The starting design is an antibody Fv modelled against a YHS domain-containing protein from the PVC group of bacteria.

Target: MKKRLLIGMMMIAATAVFAEPQTTCPVMKGNKVNPKLYVDADGYRIYVCCGGCKKTIKADPKKYIEQMKAEGVELEKAPETKGDNTSAEKE

Starting design: VH: EVQLVESGGGLIQPGGSLRLSCAASGFTFSDHDMSWVRQAPGKGLEWVSVIFVGGTAYYADSVKGRFTISRDNSKNTLYLQMSSLRAEDTAVYYCARLSVDERGYWGQGTMVTVSS VL: DIQMTQSPFTLSASVGDRVTITCRASQSILNNLNWYQQKPGKAPKLLIYAANKLVSGVPSRFSGSESGTDFTLTISSLQPEDFATYYCQQMWDFPWTFGQGTKVEIK

This is the structural model for those sequences.
């Protein structure tokens, strides 16, 4: 009798590498995020559901980042800044 | 089914204090922001306050410094502590789960009358 | 504060009429606009969220639309149970303001 164990569990862990938008607003937690509304702070992109939520996060981004991490939210990295774009490459 | 049941309304003199309560059931209370909205007799709706899941609260300017919103997640209960009450605070006070999506719900309200 | 200017204040209509209520925001609120129905002695009931999305169980004669900062609630064929007061509400920024309301009355 052969038991094929646990390779599937390793594959599930590998899929967690992929960056995904969070599903709910960290300020208004009962509300789904609007994928067009976000704050980039401390290297992370934090999605929200309203302008008041953007203001709230901007006032104390570390608080919300720490809260989201403590809740097990996988935070998306903010895009790289364009400050060193030498532009000659693919355009 | 979602239920929100307010209590604690009544007749009070100006300058008095009153605490409203809202008992919540039919949903995971600790996962939702909660609001108070009031309606003076024959008038429109006025948002009063919200408390977020994380505990941050906002208030309308008309009540700031006089009203305090709080919650007890172990009792599934929302509170509004009102002090320095004025005649213009006379209203039906609704407990509400306000939302930017379809999950908005309201209680039936409790009447607060501030009169000499 | 974001002002929500609702019109008309009062609207007289007959059963079967097409009813249109407008709400204008004093600044951009994207689609963070709710419509509520309130009957006398009752709490408001959410009809439409995100400007144009119908809450489950709300009749399809209700619809919402937006153009910039102008928002519209339409009842395509008014029914007896639709005589009520209607409110818009923005949830873009604090304080979360309501329009003044539109009372739809029997003509």
């Amino acid at each position: 009798m052969k038991k094929r164990l646990l390779i599937g569990m390793m594959m599930i862990a590998a899929t967690a590498v992929f960056a995904e938008p969070q599903t709910t607003c960290p300020v208004m937690k009962g509300n789904k995020v609007n994928p067009k509304l976000y704050v980039d702070a401390d290297g992370y992109r934090i999605y929200v559901c309203c302008g008041g939520c953007k203001k709230t996060i901007k006032a104390d981004p570390k608080k919300y980042i720490e809260q989201m991490k403590a809740e097990g939210v996988e935070l998306e990295k903010a895009p790289e800044t364009k400050g060193d774009n030498t532009s000659a490459e693919k355009e | 089914e979602v239920q929100l049941v307010e209590s604690g309304g009544g007749l009070i003199q100006p300058g008095g204090s009153l605490r409203l309560s809202c008992a919540a059931s039919g949903f995971t209370f600790s996962d939702h922001d909660m609001s108070w909205v009031r309606q003076a007799p024959g008038k429109g709706l006025e948002w009063v306050s919200v408390i977020f899941v994380g505990g941050t609260a906002y208030y309308a300017d008309s009540v700031k410094g006089r009203f305090t919103i709080s919650r007890d997640n172990s009792k599934n209960t929302l509170y509004l502590q009102m002090s320095s009450l004025r005649a213009e605070d006379t209203a039906v006070y609704y407990c509400a789960r306000l939302s930017v999506d379809e999950r908005g719900y309201w209680g039936q309200g409790t009447m607060v009358t501030v009169s000499s | 504060d974001i002002q929500m200017t609702q019109s008309p204040f009062t609207l007289s209509a007959s059963v079967g009429d097409r009813v249109t209520i407008t709400c204008r925001a004093s600044q951009s609120i994207l689609n963070n606009l709710n419509w509520y129905q309130q009957k006398p002695g009752k709490a408001p009931k959410l009809l439409i969220y995100a400007a144009n999305k119908l809450v489950s169980g709300v009749p399809s004669r209700f619809s919402g639309s937006e153009s910039g900062t102008d928002f519209t609630l339409t009842i395509s064929s008014l029914q007896p149970e639709d005589f009520a007061t209607y409110y818009c509400q923005q949830m873009w920024d604090f304080p979360w303001t309501f329009g003044q309301g539109t009372k739809v009355e029997i003509k």

Heavy- and light-chain residues carry the prefixes H: and L:, and target residues carry none. Numbering runs sequentially along each chain, not by an antibody scheme. Every structure described here, and every gain, loss or lack of change, is computed rather than measured.

The heavy chain covers the target loop from Val27 to Asn31. H:Phe52 lies against Val27 and Met28, H:Asp33 and L:Trp96 also meet Met28, and H:Val53 rests on Lys29. In CDR-H3, H:Ser99 and the backbone of H:Val100 hydrogen-bond to Asn31, and H:Arg103 to the backbone of Gly30. The light chain reaches Leu37, Cys49, Cys50 and the helix that follows, where L:Trp92 pairs backbone to backbone with Gly51 and Gly52 and L:Asp93 forms a salt bridge with Lys55. This design is the first reference, the best design so far, on which each trial is built and against which it is judged.

Trial 1 puts glutamate in place of H:Phe52 and aspartate in place of H:Val53, and predicted affinity is much lower. The original CDR-H2 pair packs against Val27, Met28 and Lys29, whereas the variant cannot be placed with confidence. Burying carboxylates against a largely nonpolar patch is probably costly, though the two mutations cannot be judged separately.

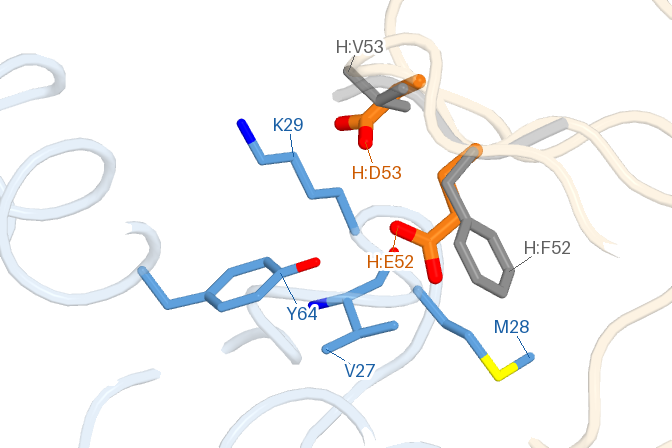
Glutamate at H:52 and aspartate at H:53, overlaid on the earlier pose near Val27, Met28 and Lys29, with old side chains gray, new ones orange and target residues blue. The close-ups each come from a single predicted structure, whose polar contacts are dashed; the text follows the consensus of the predictions, so the two can differ.

In trial 2, leucine in place of H:Asp101 gives a poorer predicted binder. The aspartate only grazes Gly30, Asn31 and Lys32, yet without it no reliable pose emerges. This polar edge of the site may suit a charge better than a hydrocarbon.

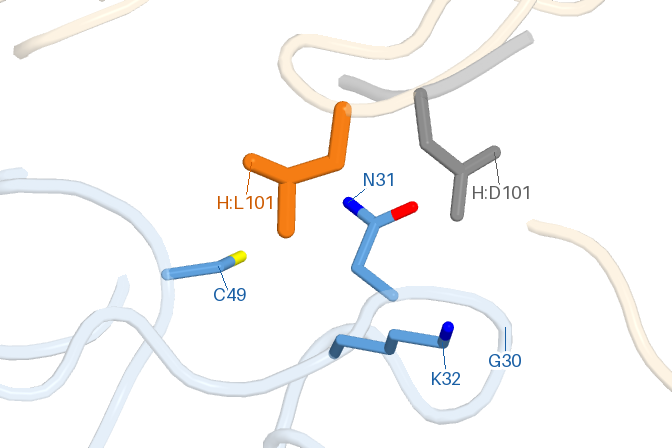
Leucine in place of H:Asp101, near Gly30, Asn31 and Lys32.

Trial 3 combines glutamine in place of H:Asp33 with histidine in place of H:Gly104, and outperforms the reference in silico. Position H:33 in CDR-H1 packs against Met28 before and after, H:104 makes no lasting contact with the target, and the H:Val100 backbone bond to Asn31 is lost. A neutral amide may be easier to bury beside methionine than a carboxylate, but neither mutation can take sole credit. Both enter the reference.

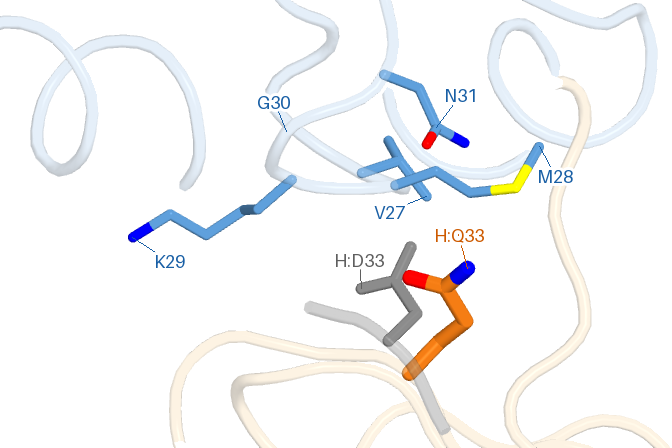
Glutamine in place of H:Asp33, beside the loop from Val27 to Asn31.

With tryptophan in place of H:Tyr58 in trial 4, predicted affinity is essentially unchanged. The indole keeps the tyrosine's hydrogen bond to Thr56 and adds packing against Lys55 and Thr56, while H:Thr56 also settles against the target's Thr56. The extra contact brings no clear benefit, and tyrosine stays.

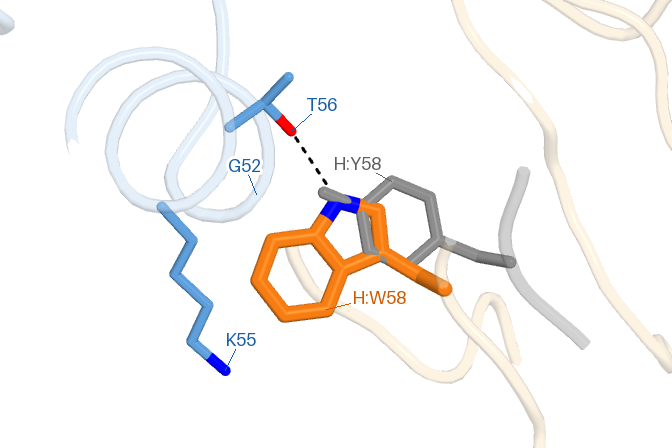
Tryptophan in place of H:Tyr58, near Gly52, Lys55 and Thr56.

Trial 5, with phenylalanine in place of H:Tyr58 and glutamine in place of L:Leu30, underperforms in silico. Lacking the hydroxyl, phenylalanine cannot bond to Thr56 and only brushes it. Either residue at L:30 makes slight contact with Asn34. The missing hydrogen bond is a plausible cause, although the light-chain mutation may contribute.

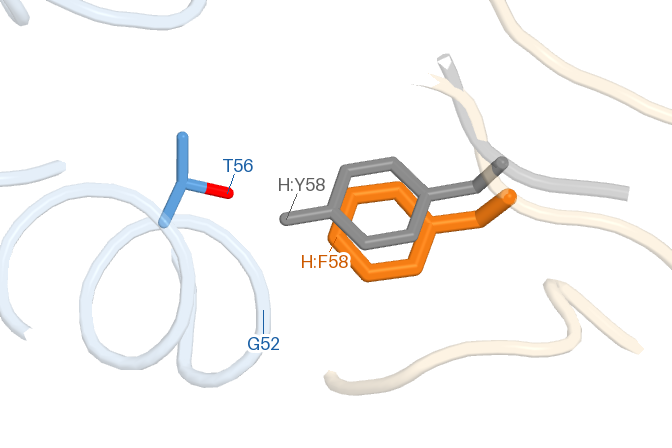
Phenylalanine in place of H:Tyr58, near Gly52 and Thr56.

Glutamate in place of H:Asp31, in trial 6, makes no appreciable difference to predicted affinity. Both acids sit at the fringe of Lys29, and the longer one forms no salt bridge. H:Val53 gains packing against Lys29, but the mutation is not kept.

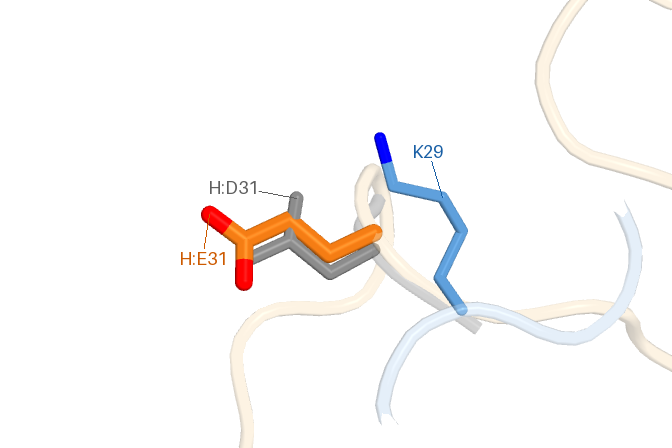
Glutamate in place of H:Asp31, near Lys29.

Trial 7 places serine at H:101 instead of aspartate, and predicted affinity is lower. Serine makes a hydrogen bond to Asn31, where aspartate has only glancing contact with Gly30 and Asn31, so the contacts do not explain the loss.

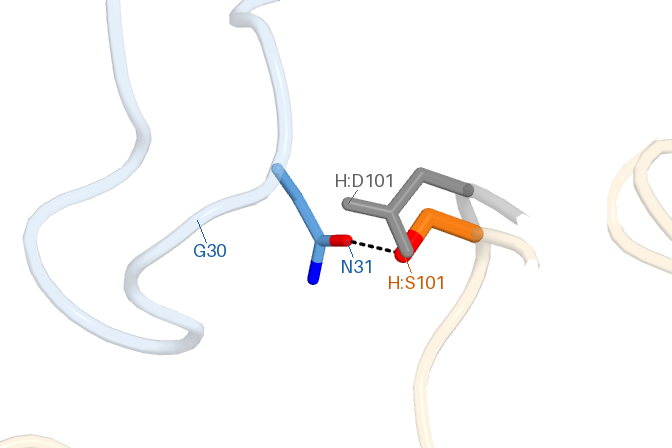
Serine in place of H:Asp101, near Gly30 and Asn31.

In trial 8, glutamine in place of L:Asp93 and leucine in place of L:Phe94 yield a far poorer predicted binder. In the reference, these CDR-L3 residues supply the salt bridge to Lys55 and a flat ring against Gly52. The variant has no dependable pose, and either mutation could be responsible.

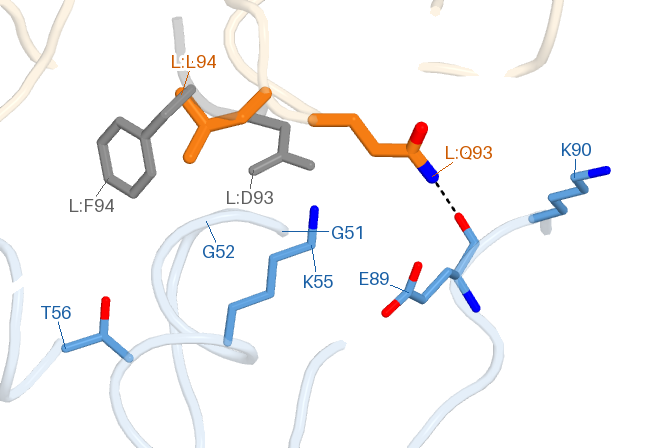
Glutamine in place of L:Asp93 and leucine in place of L:Phe94, near Gly51, Gly52, Lys55 and Thr56.

Histidine in place of H:Asp101 underperforms in silico in trial 9. It gains a backbone hydrogen bond to Asn31 and packs against Lys32, more contact than the aspartate makes. Leucine, serine and histidine all remove a negative charge beside a lysine-rich loop, which suggests that longer-range attraction matters more here than direct contact.

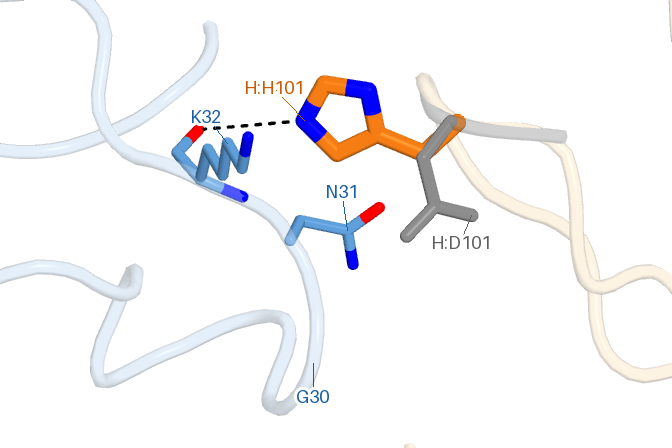
Histidine in place of H:Asp101, near Gly30, Asn31 and Lys32.

Trial 10 tests glutamine in place of L:Asp93 alone, and predicted affinity is much lower. The neutral amide cannot form the salt bridge with Lys55, and again the pose is uncertain. This mutation is enough to account for trial 8, pointing to the charge pair as an anchor and leaving the effect of leucine at L:94 unknown.

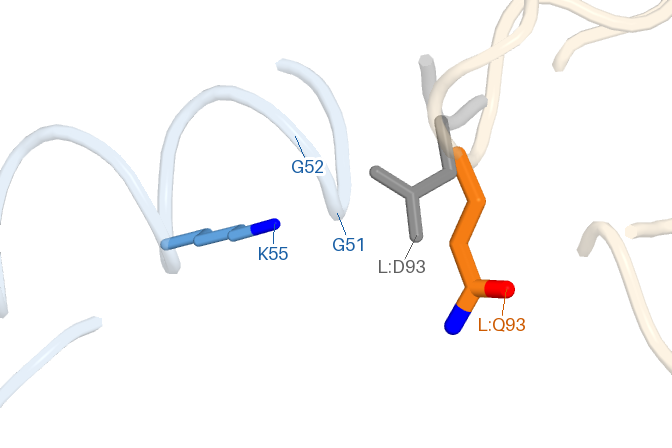
Glutamine in place of L:Asp93, near Gly51, Gly52 and Lys55.

In trial 11, aspartate in place of H:His32 performs on a par with the reference in silico. Both residues merely skim Lys29, so an acid near a lysine is apparently not always an advantage. Histidine is retained.

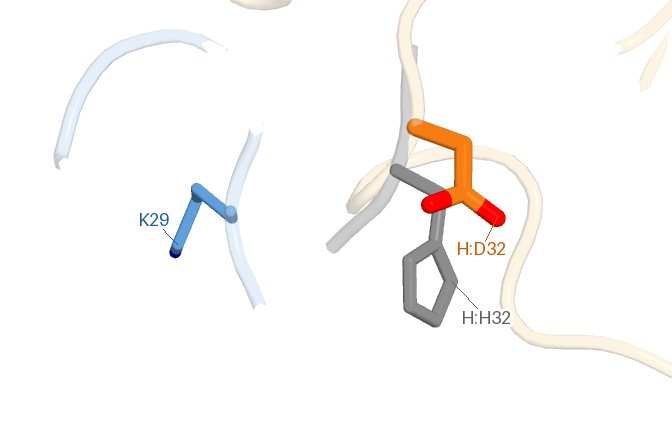
Aspartate in place of H:His32, near Lys29.

Trial 12 puts leucine in place of H:Val100 and gives a better predicted binder. Valine packs against Asn31 and Cys49, whereas leucine keeps Cys49 and reaches Met28. Its backbone bond to Asn31 returns, and the H:Asp101 backbone gains one too. The longer side chain probably fills the space between the sulfur-containing residues more completely. This variant becomes the reference.

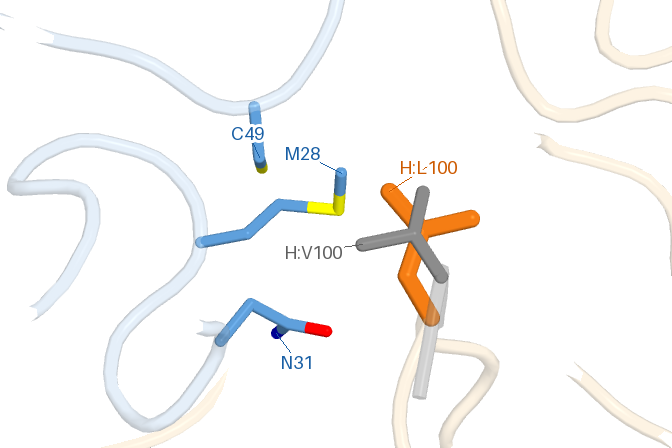
Leucine in place of H:Val100, among Met28, Asn31 and Cys49.

Asparagine in place of H:Arg103, in trial 13, leaves predicted affinity about level. The arginine's marginal contact with Gly30 disappears, as does the bond from H:Ser99 to Asn31. Neither seems to contribute much in this setting, and arginine remains.

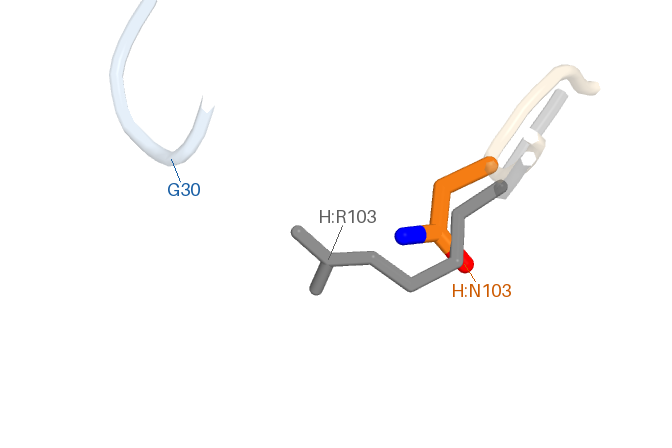
Asparagine in place of H:Arg103, near Gly30.

With tyrosine in place of H:Ser99 in trial 14, predicted affinity is much higher. The serine's hydrogen bond to Asn31 gives way to ring packing on the same residue. H:Asp101 now bonds to Asn31 through its side chain instead of its backbone, and H:Arg103 bonds to the Lys29 backbone and packs against Gly30. The ring may both cover Asn31 and help position the rest of CDR-H3. Tyrosine is carried forward.

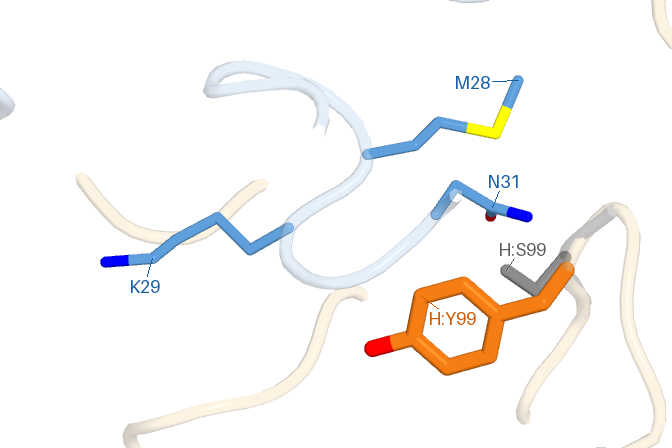
Tyrosine in place of H:Ser99, near Met28, Lys29 and Asn31.

Trial 15 introduces aspartate in place of H:Gln33 and histidine in place of H:Thr56, and underperforms by a wide margin in silico. Aspartate loses the glutamine's packing on Met28, and histidine loses the threonine's hydrogen bond to Lys63. H:Leu100 shifts from Met28 toward Asn31, H:Asp101 releases Asn31, and H:Arg103 moves its bond from Lys29 to Gly30. The blame cannot be divided between the two mutations.

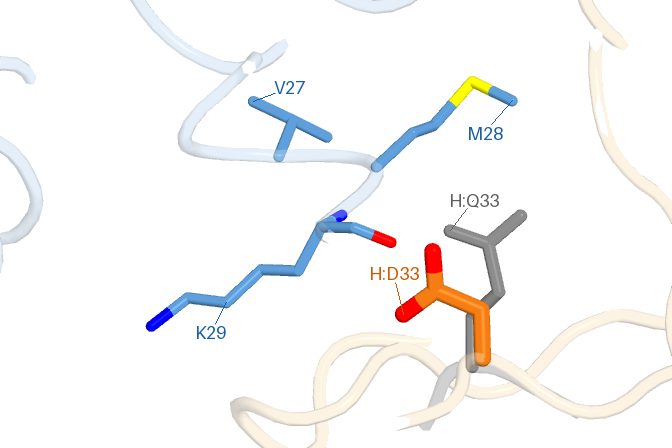
Aspartate in place of H:Gln33, near Val27, Met28 and Lys29.

Serine in place of L:Asn32 makes a poorer predicted binder in trial 16. The CDR-L1 asparagine hydrogen-bonds to the Cys49 backbone, which serine seems too short to do. Packing of H:Leu100 on Cys49 and of L:Leu30 on Leu37 is also lost.

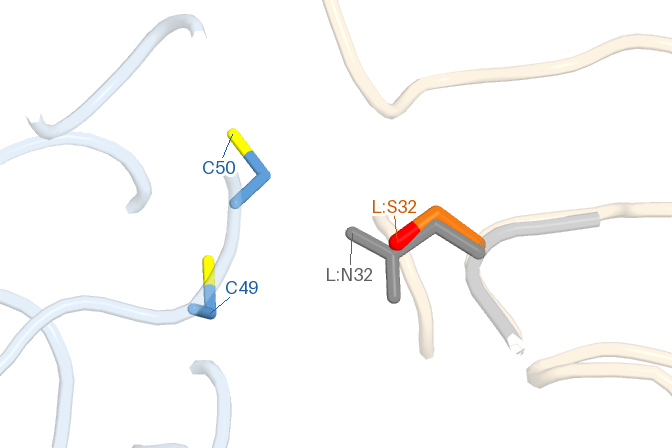
Serine in place of L:Asn32, near Cys49 and Cys50.

In trial 17, aspartate in place of L:Asn32 lowers predicted affinity sharply. The Cys49 bond and the contact between L:Leu30 and Leu37 both vanish. Aspartate matches asparagine in size but cannot donate a hydrogen bond, so the two results together suggest a need for a donor of sufficient reach.

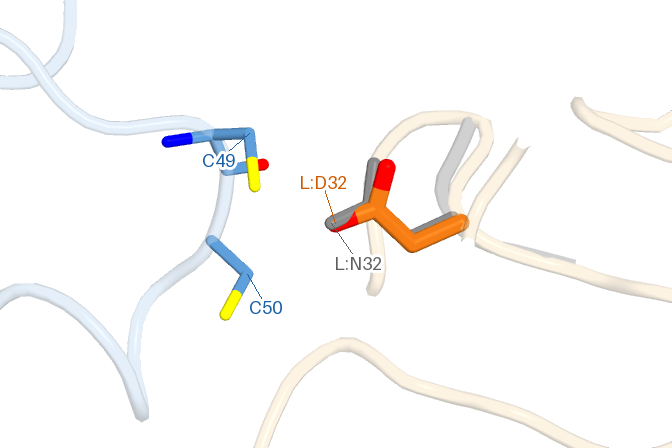
Aspartate in place of L:Asn32, near Cys49 and Cys50.

Trial 18, with glutamate in place of H:Gln33, gives a much poorer predicted binder. Glutamate still packs against Met28, but H:Asp101 loses its bond to Asn31 and H:Arg103 switches from Lys29 to Gly30, as in trial 15. Since glutamate and glutamine are nearly identical in shape, negative charge is the likely problem, consistent with trials 3 and 15.

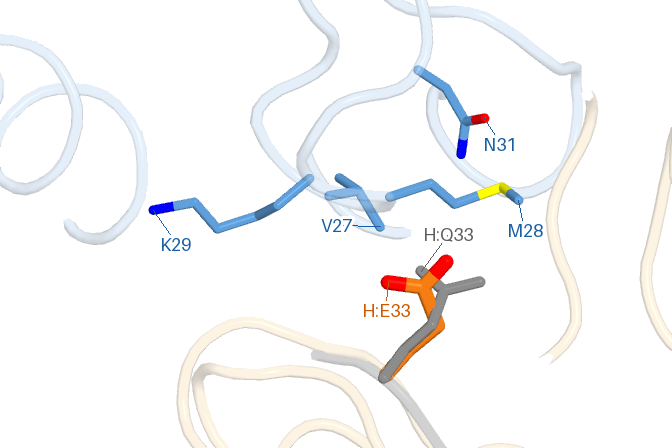
Glutamate in place of H:Gln33, near Val27, Met28, Lys29 and Asn31.

The best design overall is the reference from trial 14, carrying H:Gln33, H:Tyr99, H:Leu100 and H:His104. It is a far better predicted binder than the start, and its interface is modelled with confidence.

Final design: VH: EVQLVESGGGLIQPGGSLRLSCAASGFTFSDHQMSWVRQAPGKGLEWVSVIFVGGTAYYADSVKGRFTISRDNSKNTLYLQMSSLRAEDTAVYYCARLYLDERHYWGQGTMVTVSS VL: DIQMTQSPFTLSASVGDRVTITCRASQSILNNLNWYQQKPGKAPKLLIYAANKLVSGVPSRFSGSESGTDFTLTISSLQPEDFATYYCQQMWDFPWTFGQGTKVEIK

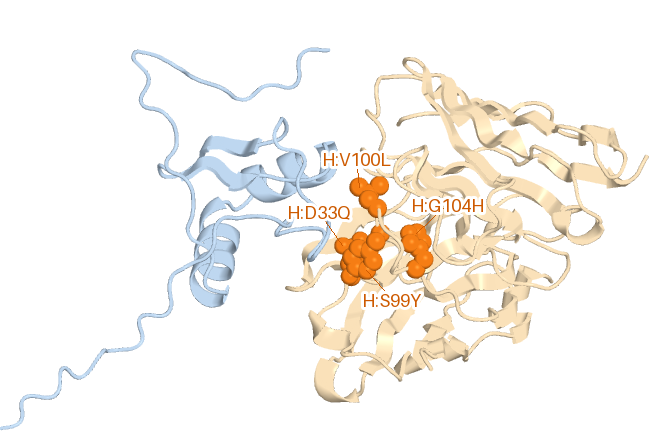
The whole final complex, with the target pale blue, the binder pale orange and side chains that differ from the start as orange spheres.

Against this target, the predictions favor an uncharged enclosure for Val27 and Met28: glutamine at H:33, leucine at H:100 reaching across to Cys49, and the existing nonpolar residues at H:52, H:53, L:91 and L:96. They favor tyrosine at H:99 over Asn31, and asparagine at L:32 to bond with the Cys49 backbone. L:Trp92 and L:Phe94 cover the glycines that start the helix, and H:58 appears to suit an aromatic residue able to hydrogen-bond to Thr56. Negative charge is preferred at L:93, opposite Lys55, and at H:101, while the peripheral H:31 and H:32 tolerate the mutations tried. The changes to avoid are replacing either of those two favored aspartates with a neutral residue, shortening L:32, and placing acids at H:33, at L:32 or at H:52 and H:53 together, even though the target is rich in lysine.